User: The target is a gp53-like domain-containing protein from Methylomonas sp. MV1, possibly just one domain of it: MHRIDGAGHVGHMFVTEDAPTSRPPTEVTADWLNAIQEEICNFIESTGTVLNKFSNNQLLSVLTGGFQASMTTNGFVRLPLWLSGAMVQWGYVTCGGFGSTNFPFNVAFPNQVFGVGALWARSTYPGDSKNNPLSAYTVDLAHGVIENSGSSGVETCFYFAIGR

The starting binder is an 86-residue minibinder: HSSEELEKDDQRLIRIAMLFMRMMQAAQNGEDNQLEYFQQMVELAKQSPILRELMKFFFDEMMIQNMVDNMGLSEEDIRELLAQLD

Computed backbone of the complex, before any changes:
Amino acid sequence: MHRIDGAGHVGHMFVTEDAPTSRPPTEVTADWLNAIQEEICNFIESTGTVLNKFSNNQLLSVLTGGFQASMTTNGFVRLPLWLSGAMVQWGYVTCGGFGSTNFPFNVAFPNQVFGVGALWARSTYPGDSKNNPLSAYTVDLAHGVIENSGSSGVETCFYFAIGR
Amino acid sequence: HSSEELEKDDQRLIRIAMLFMRMMQAAQNGEDNQLEYFQQMVELAKQSPILRELMKFFFDEMMIQNMVDNMGLSEEDIRELLAQLD
């Protein structure tokens, strides 16, 4: 990519004609037009999208493609696919007494879960957190597990997951 | 935006998420470095308009209260750091 360098440019900027100063308008060069075309077309194609001359929204579609968000108590954010589709999820899970609680994520991770963490969602730090740590892990792309080794009661837990 | 800058935002989100999970683990282990992890998250998010907005949405009143109640952070420290995203 380069800035305009055609005849009549001023500081690599397009200028219009100015008759009082005998300034010609900037010449639009094929090299500059092709540089812009190649930057846009290469970006669209880098996502696996085939160029279509009858479509005037392919750049927009690629820029927003795969972006999803649910910004709620039990939510997720997925970045656009051209950013590799990184995703975070979070929520609150009612965990039973001692043992494992299997829970669904808000949406399935499309490819991989990098990690899952959990906390007690209580109003007592450092008490229950220090004495009764939770562990969390994934069993597949759509489900996590919270392990409770420290409380016999039904409790609310918070989870956080990262993947793509 | 250049593709290098956009790749950095993907990496920043992953790093922010890993720092958040380390902060949660530190709280469970009774460590005292949770604020340091949160500071690093904010510094990364400041570098990206998208991540700045996502951080502000994620750290709402419920999440701030959860961090106070379950991660040993003070509300004042959390809000002071979040204000850097404005």

Where do they meet?

Model: Binder helix 1 lies across a largely hydrophobic face of target strands, including V88, F158, F160 and I162, and reaches the loop carrying W82 and L83. Helices 3 and 4 cover the target's M71, W90 and Y92. All structures here are modeled, so every effect on binding is a prediction, not a measurement.

User: Binder M24 rests on the target's G117, A118, L119, F158 and F160, M62 meets T73 and Y92, and E31 has no steady partner. Does M24W/E31R/M62L reduce affinity?

Model: Yes, predicted affinity drops sharply, and no reliable pose emerges. Tryptophan may be too bulky for the methionine's space, though the substitutions cannot be separated. The starting design remains the incumbent, the best so far.

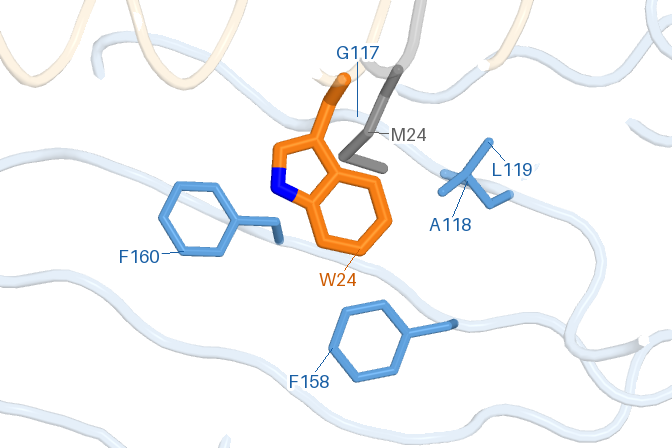
M24W near target G117, L119, F158 and F160, with the old side chain gray, the new one orange and target residues blue. The close-ups each come from a single predicted structure, whose polar contacts are dashed; the text counts only contacts that most of the models share.

User: Binder E7 grazes target L83, L13 touches L79, A86 and V88, and A17 faces F160 and I162. If we make E7K/L13F/A17S, do we lose affinity?

Model: No, we are predicted to gain it, and this mutant becomes the incumbent. K7 leans on L83, F13 trades A86 for V77, and S17 keeps alanine's partners. Binder D10 also gains hydrogen bonds to target S84. The larger ring may fill the hydrophobic patch better, but the credit is shared.

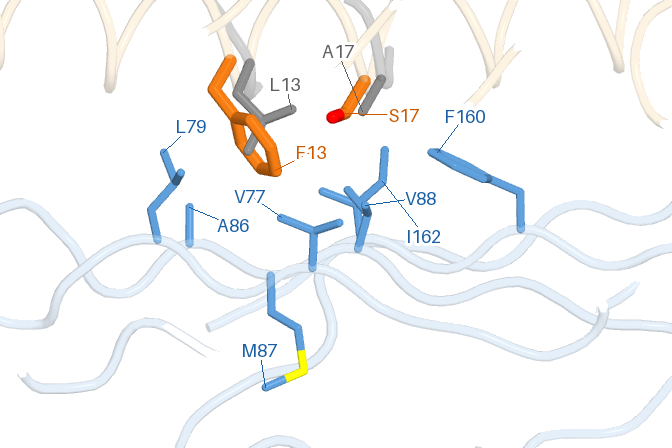
L13F and A17S beside target V77, L79, V88, F160 and I162.

User: Binder L6 touches target W82 and L83, while D10 bonds to the side chain and backbone of S84. What does L6I/D10K do to the strength of the complex?

Model: It weakens the modeled complex greatly. I6 keeps leucine's partners, but K10 loses the hydrogen bonds, and helix 1 sheds contacts farther along. Lysine cannot accept hydrogen bonds as aspartate does, which may loosen the helix.

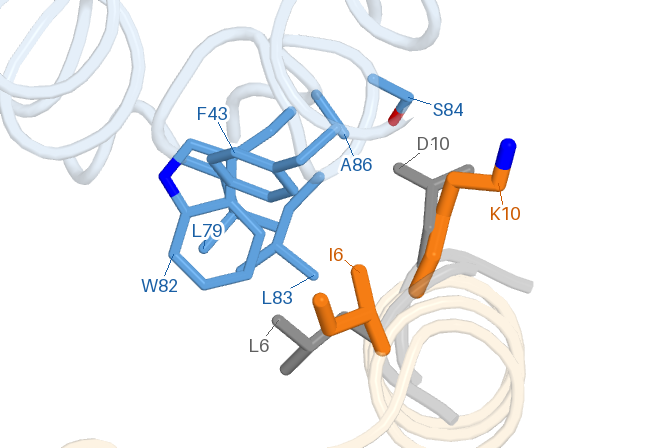
D10K and L6I beside target W82, L83 and S84.

User: Binder D10 holds target S84, F13 covers V77, L79 and V88, and L54 brushes M71. Does D10L/F13L/L54R reduce affinity?

Model: Yes, heavily in the prediction, which finds no dependable pose. Leucine at 13 is tolerated in the starting design, so suspicion falls more on the lost polar group at 10 or the new charge near hydrophobic surface at 54.

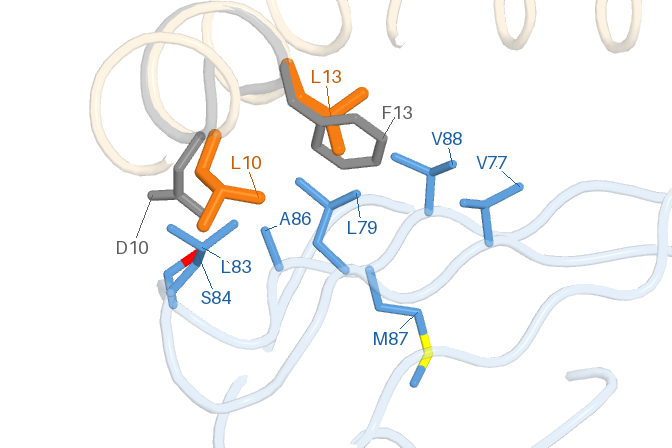
D10L and F13L overlaid on the incumbent's pose, near target V77, L79, S84 and V88.

User: Binder S17 faces target F160 and I162, F20 meets F158 and F160, and Q28 bonds to the backbone of N132. With S17N/F20L/Q28Y, do we lose affinity?

Model: Yes, expected affinity falls steeply, and the binder's placement is uncertain. Crowding at 17, a lost aromatic ring at 20 and a bulky one at 28 could each contribute.

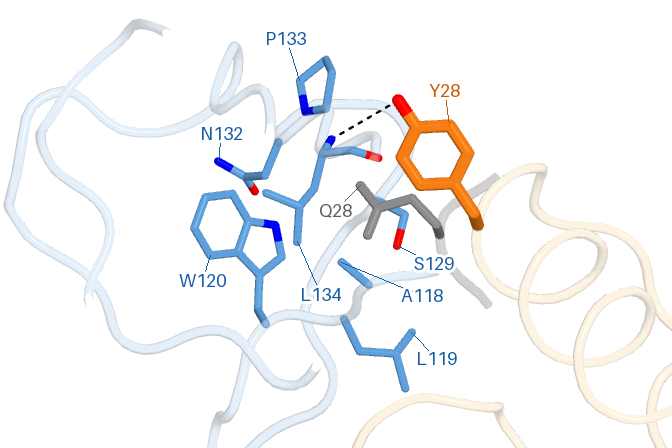
Q28Y near target L119, W120, N132 and L134.

User: Binder D10 touches target L83 and bonds to S84, while N29 only skims K130. What does D10I/N29D do to the complex?

Model: It is predicted to weaken it. I10 keeps L83 but loses S84, and D29 has no steady partner. Since N29 makes so little contact, the missing hydrogen bonds are the likelier cause.

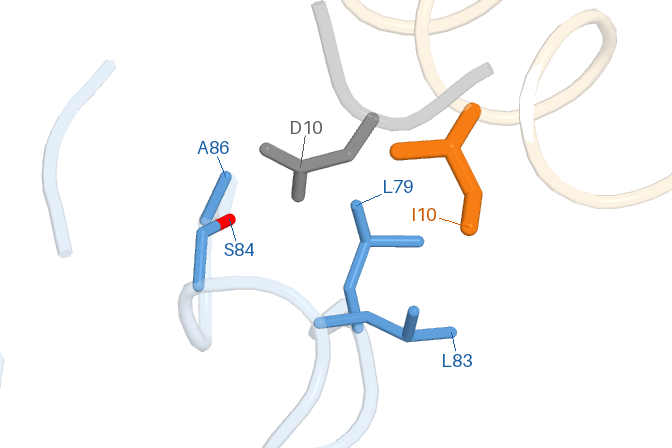
D10I beside target L79, L83, S84 and A86.

User: Take binder D10 at target S84, M24 spanning G117 to L119 plus F158 and F160, and Q28 bonded to N132. Does D10N/M24S/Q28M reduce affinity?

Model: Yes, the computed loss is large. N10 still hydrogen-bonds to the loop, and M28 swaps its bond for contact with W120 and L134. S24 hardly reaches even L119, so an emptied hydrophobic space is a plausible cause.

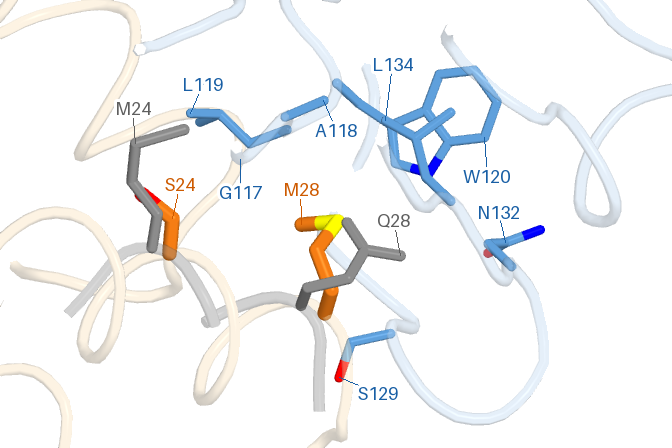
Q28M and M24S near target G117, L119, W120, N132 and L134.

User: Binder F20 lies against target F158 and F160, F58 against W90 and F160, and D69 is just within reach of R122 and S123. Do we lose affinity with F20H/F58N/D69N?

Model: Yes, predicted affinity falls. H20 keeps only F160, and N58 merely grazes M71 and W90. N69 gains a backbone hydrogen bond with G127, but that apparently cannot repay putting polar groups against the target's aromatic cluster.

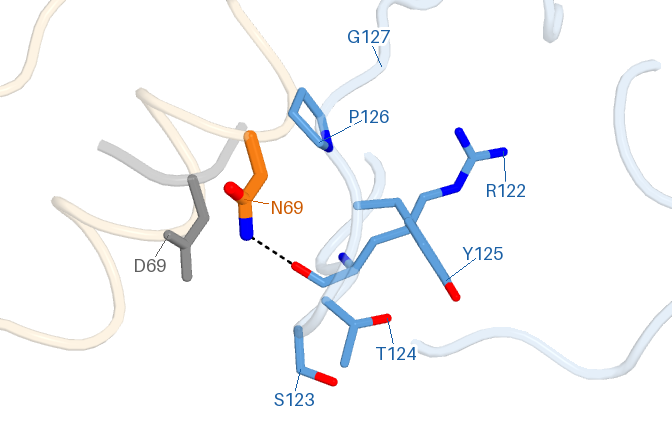
D69N beside target R122, S123 and G127.

User: Binder S17 sits over target F160 and I162, and M18 also touches I162. How does S17I/M18L affect the strength of the complex?

Model: It weakens it greatly in the model. I17 adds V88, but L18 loses steady contact, and binder F13, I14 and M21 each lose a partner. A branched side chain at 17 may prop the helix away from the strands.

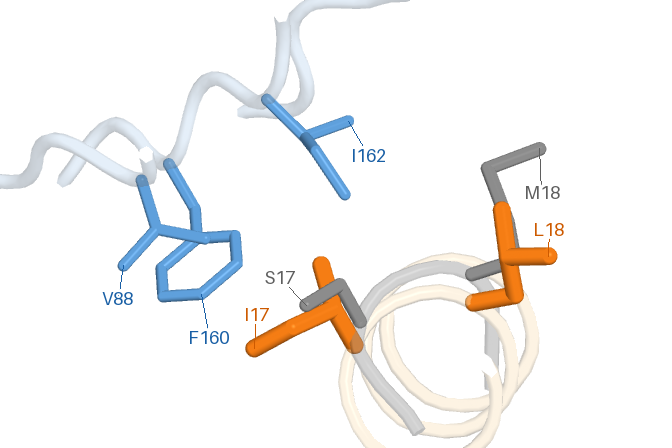
S17I and M18L near target V88, F160 and I162.

User: Binder F57 touches target M71, and F58 meets W90 and F160. Does F57Y/F58R reduce affinity?

Model: Yes, the prediction is lower. Y57 keeps M71, while R58 keeps W90 but loses F160. A charged side chain probably suits this aromatic patch less well than phenylalanine.

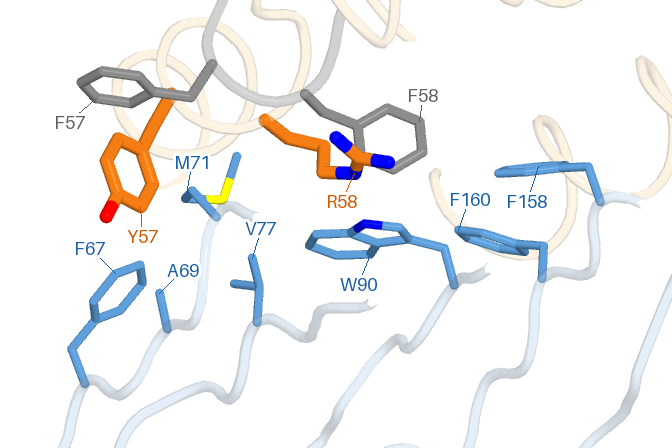
F58R and F57Y near target M71, W90 and F160.

User: Binder I14 touches target A86, M21 spans G115 to G117 plus F160 and I162, and F58 adjoins W90 and F160. If we make I14P/M21L/F58Y, do we lose affinity?

Model: Yes, modeled affinity falls. P14 makes only glancing contacts, L21 gives up G117 and I162, and Y58 keeps its partners. Proline may distort helix 1, though nothing isolates its effect.

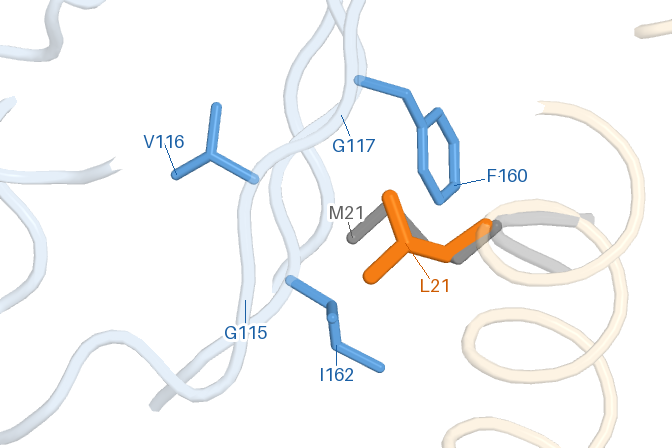
M21L beside target G115, V116, G117, F160 and I162.

User: With binder S17 facing target F160 and I162, and Q28 bonded to N132, what does S17I/Q28Y do to the complex?

Model: It is predicted to weaken it severely, leaving no trustworthy pose. Each substitution also appears in another mutant that fares badly. Tight space at 17 fits the pattern, but tyrosine at 28 may hurt too.

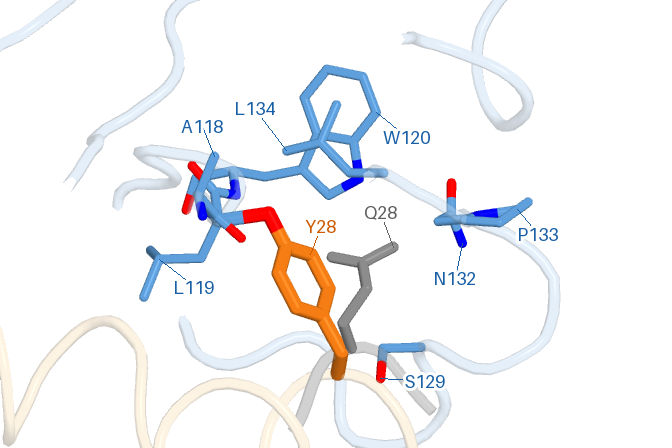
Q28Y near target A118, W120, N132 and L134.

User: Binder F13 covers target V77, L79 and V88, M21 lies over G115 to G117, and F58 meets W90 and F160. Does F13L/M21Y/F58V reduce affinity?

Model: Yes, expected affinity drops a long way, and the model cannot place the binder with confidence. Tyrosine may not fit so near the target's backbone, while the other substitutions shrink hydrophobic side chains.

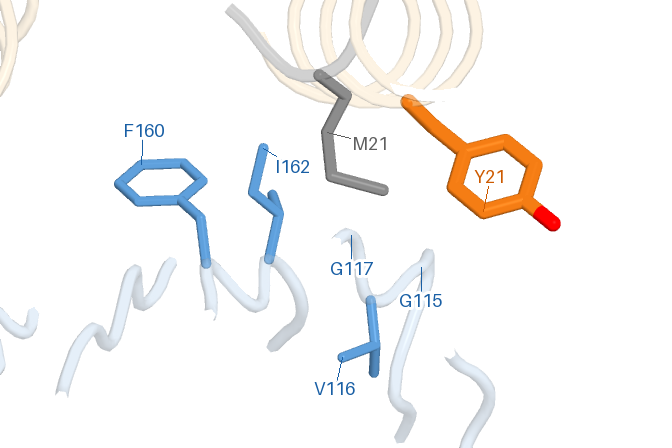
M21Y near target G115, V116, G117 and I162.

User: Binder L6 touches target W82 and L83, M18 touches I162, and M21 covers G115 to G117, F160 and I162. With L6Q/M18F/M21L, do we lose affinity?

Model: No, the prediction shows a gain, making this the incumbent. F18 keeps I162 and adds F114, L21 rests on G115 and I162, and Q6 only brushes L83. The new aromatic contact is the likeliest benefit, since the other positions lose contacts. M21L also appears in a weaker mutant, so its own effect is unclear.

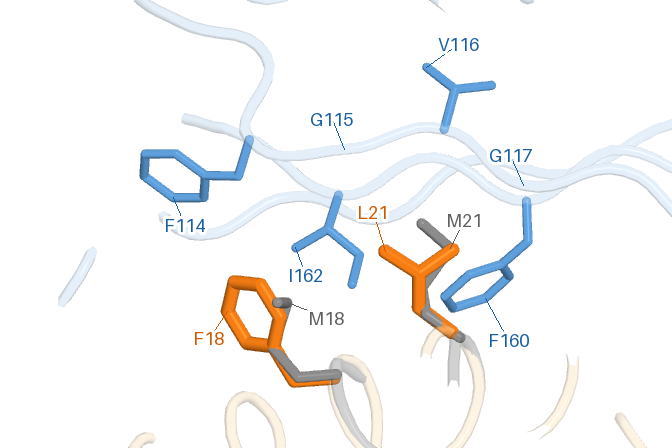
M21L and M18F beside target F114, G115, F160 and I162.

User: Binder F57 touches target M71, and M62 touches Y92. What does F57Q/M62R do to the strength of the complex?

Model: It strengthens the predicted complex and becomes the incumbent. Both keep their partners, while binder Q6 gains W82 and L54 gains V77. Arginine may interact favorably with the tyrosine ring, but the contacts do not clearly explain the gain.

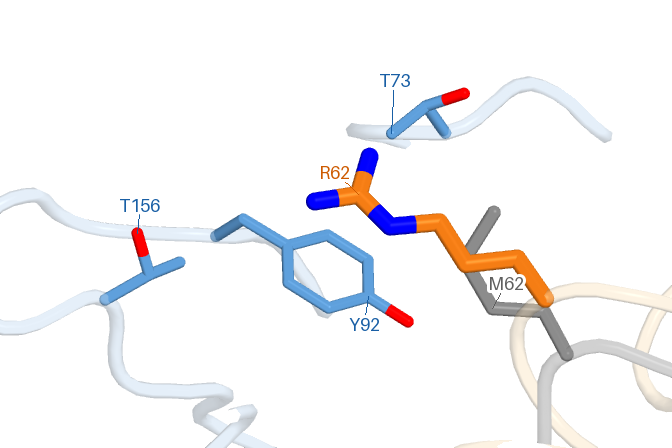
M62R beside target T73, Y92 and T156.

User: Binder F18 meets target F114 and I162, and F58 meets W90 and F160. Does F18L/F58Y reduce affinity?

Model: Yes, computed affinity falls. L18 loses F114. Y58 keeps its partners and adds M71, but binder L54 and Q57 lose M71, and D10 loses its bond to the S84 backbone, despite some new contacts along helix 1. Either the missing ring or the added hydroxyl could be responsible.

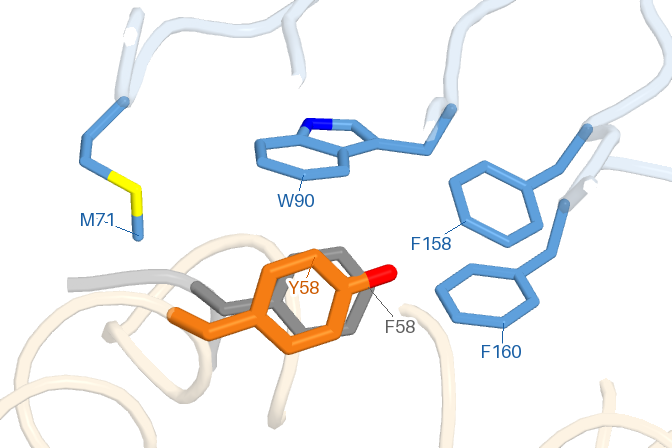
F58Y beside target M71, W90, F158 and F160.

User: Binder Q6 touches target W82, M24 fills the space by G117 to L119, F158 and F160, and A27 skims L119. If we make Q6E/M24R/A27S, do we lose affinity?

Model: Yes, predicted affinity falls sharply, with no convincing pose. Burying arginine at 24 is probably costly, and every mutant replacing that methionine fares badly, although always alongside other substitutions.

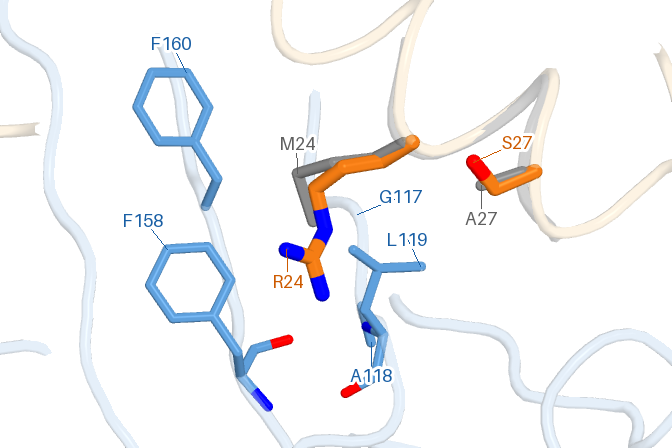
M24R and A27S overlaid on the incumbent's pose, near target G117, L119, F158 and F160.

User: Which design comes out best, and what does this target want?

Model: The best combines E7K/L13F/A17S, L6Q/M18F/M21L and F57Q/M62R. It is predicted to bind far better than the start, with a confidently modeled interface: HSSEEQKKDDQRFIRISFLFLRMMQAAQNGEDNQLEYFQQMVELAKQSPILRELMKQFFDERMIQNMVDNMGLSEEDIRELLAQLD

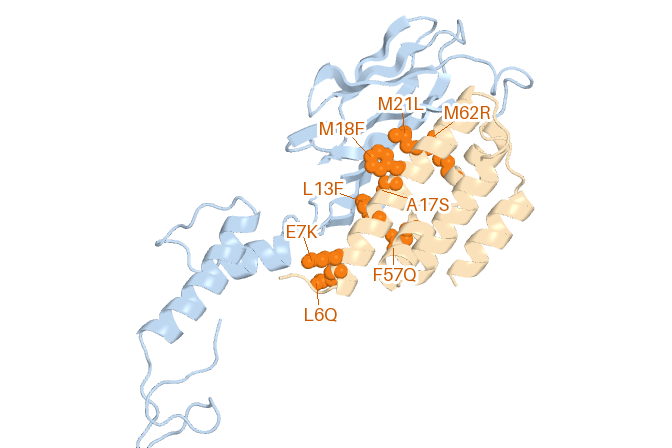
The final complex, with the target pale blue, the binder pale orange and side chains that differ from the start as orange spheres.

Because the substitutions come in groups, single-position preferences are inferences. The predictions favor a hydrophobic helix 1 lying close to the target's strands: phenylalanine at binder 13 for V77, L79 and V88, at 18 for F114 and I162, and at 20 for F158 and F160. Between them, 17 should stay small, 21 suits leucine or methionine, and 24 suits methionine.

They also favor hydrogen bonds toward the ends of that helix, from binder D10 to target S84 and from Q28 to the backbone around N132 and L134. Beside it, binder F58 should cover target W90 and F160, while 6, 57 and 62 accept long polar side chains.

The predictions argue against enlarging 17, putting proline at 14 or tyrosine at 21 or 28, placing bulky, tiny or charged residues at 24, and replacing D10, F20 or F58.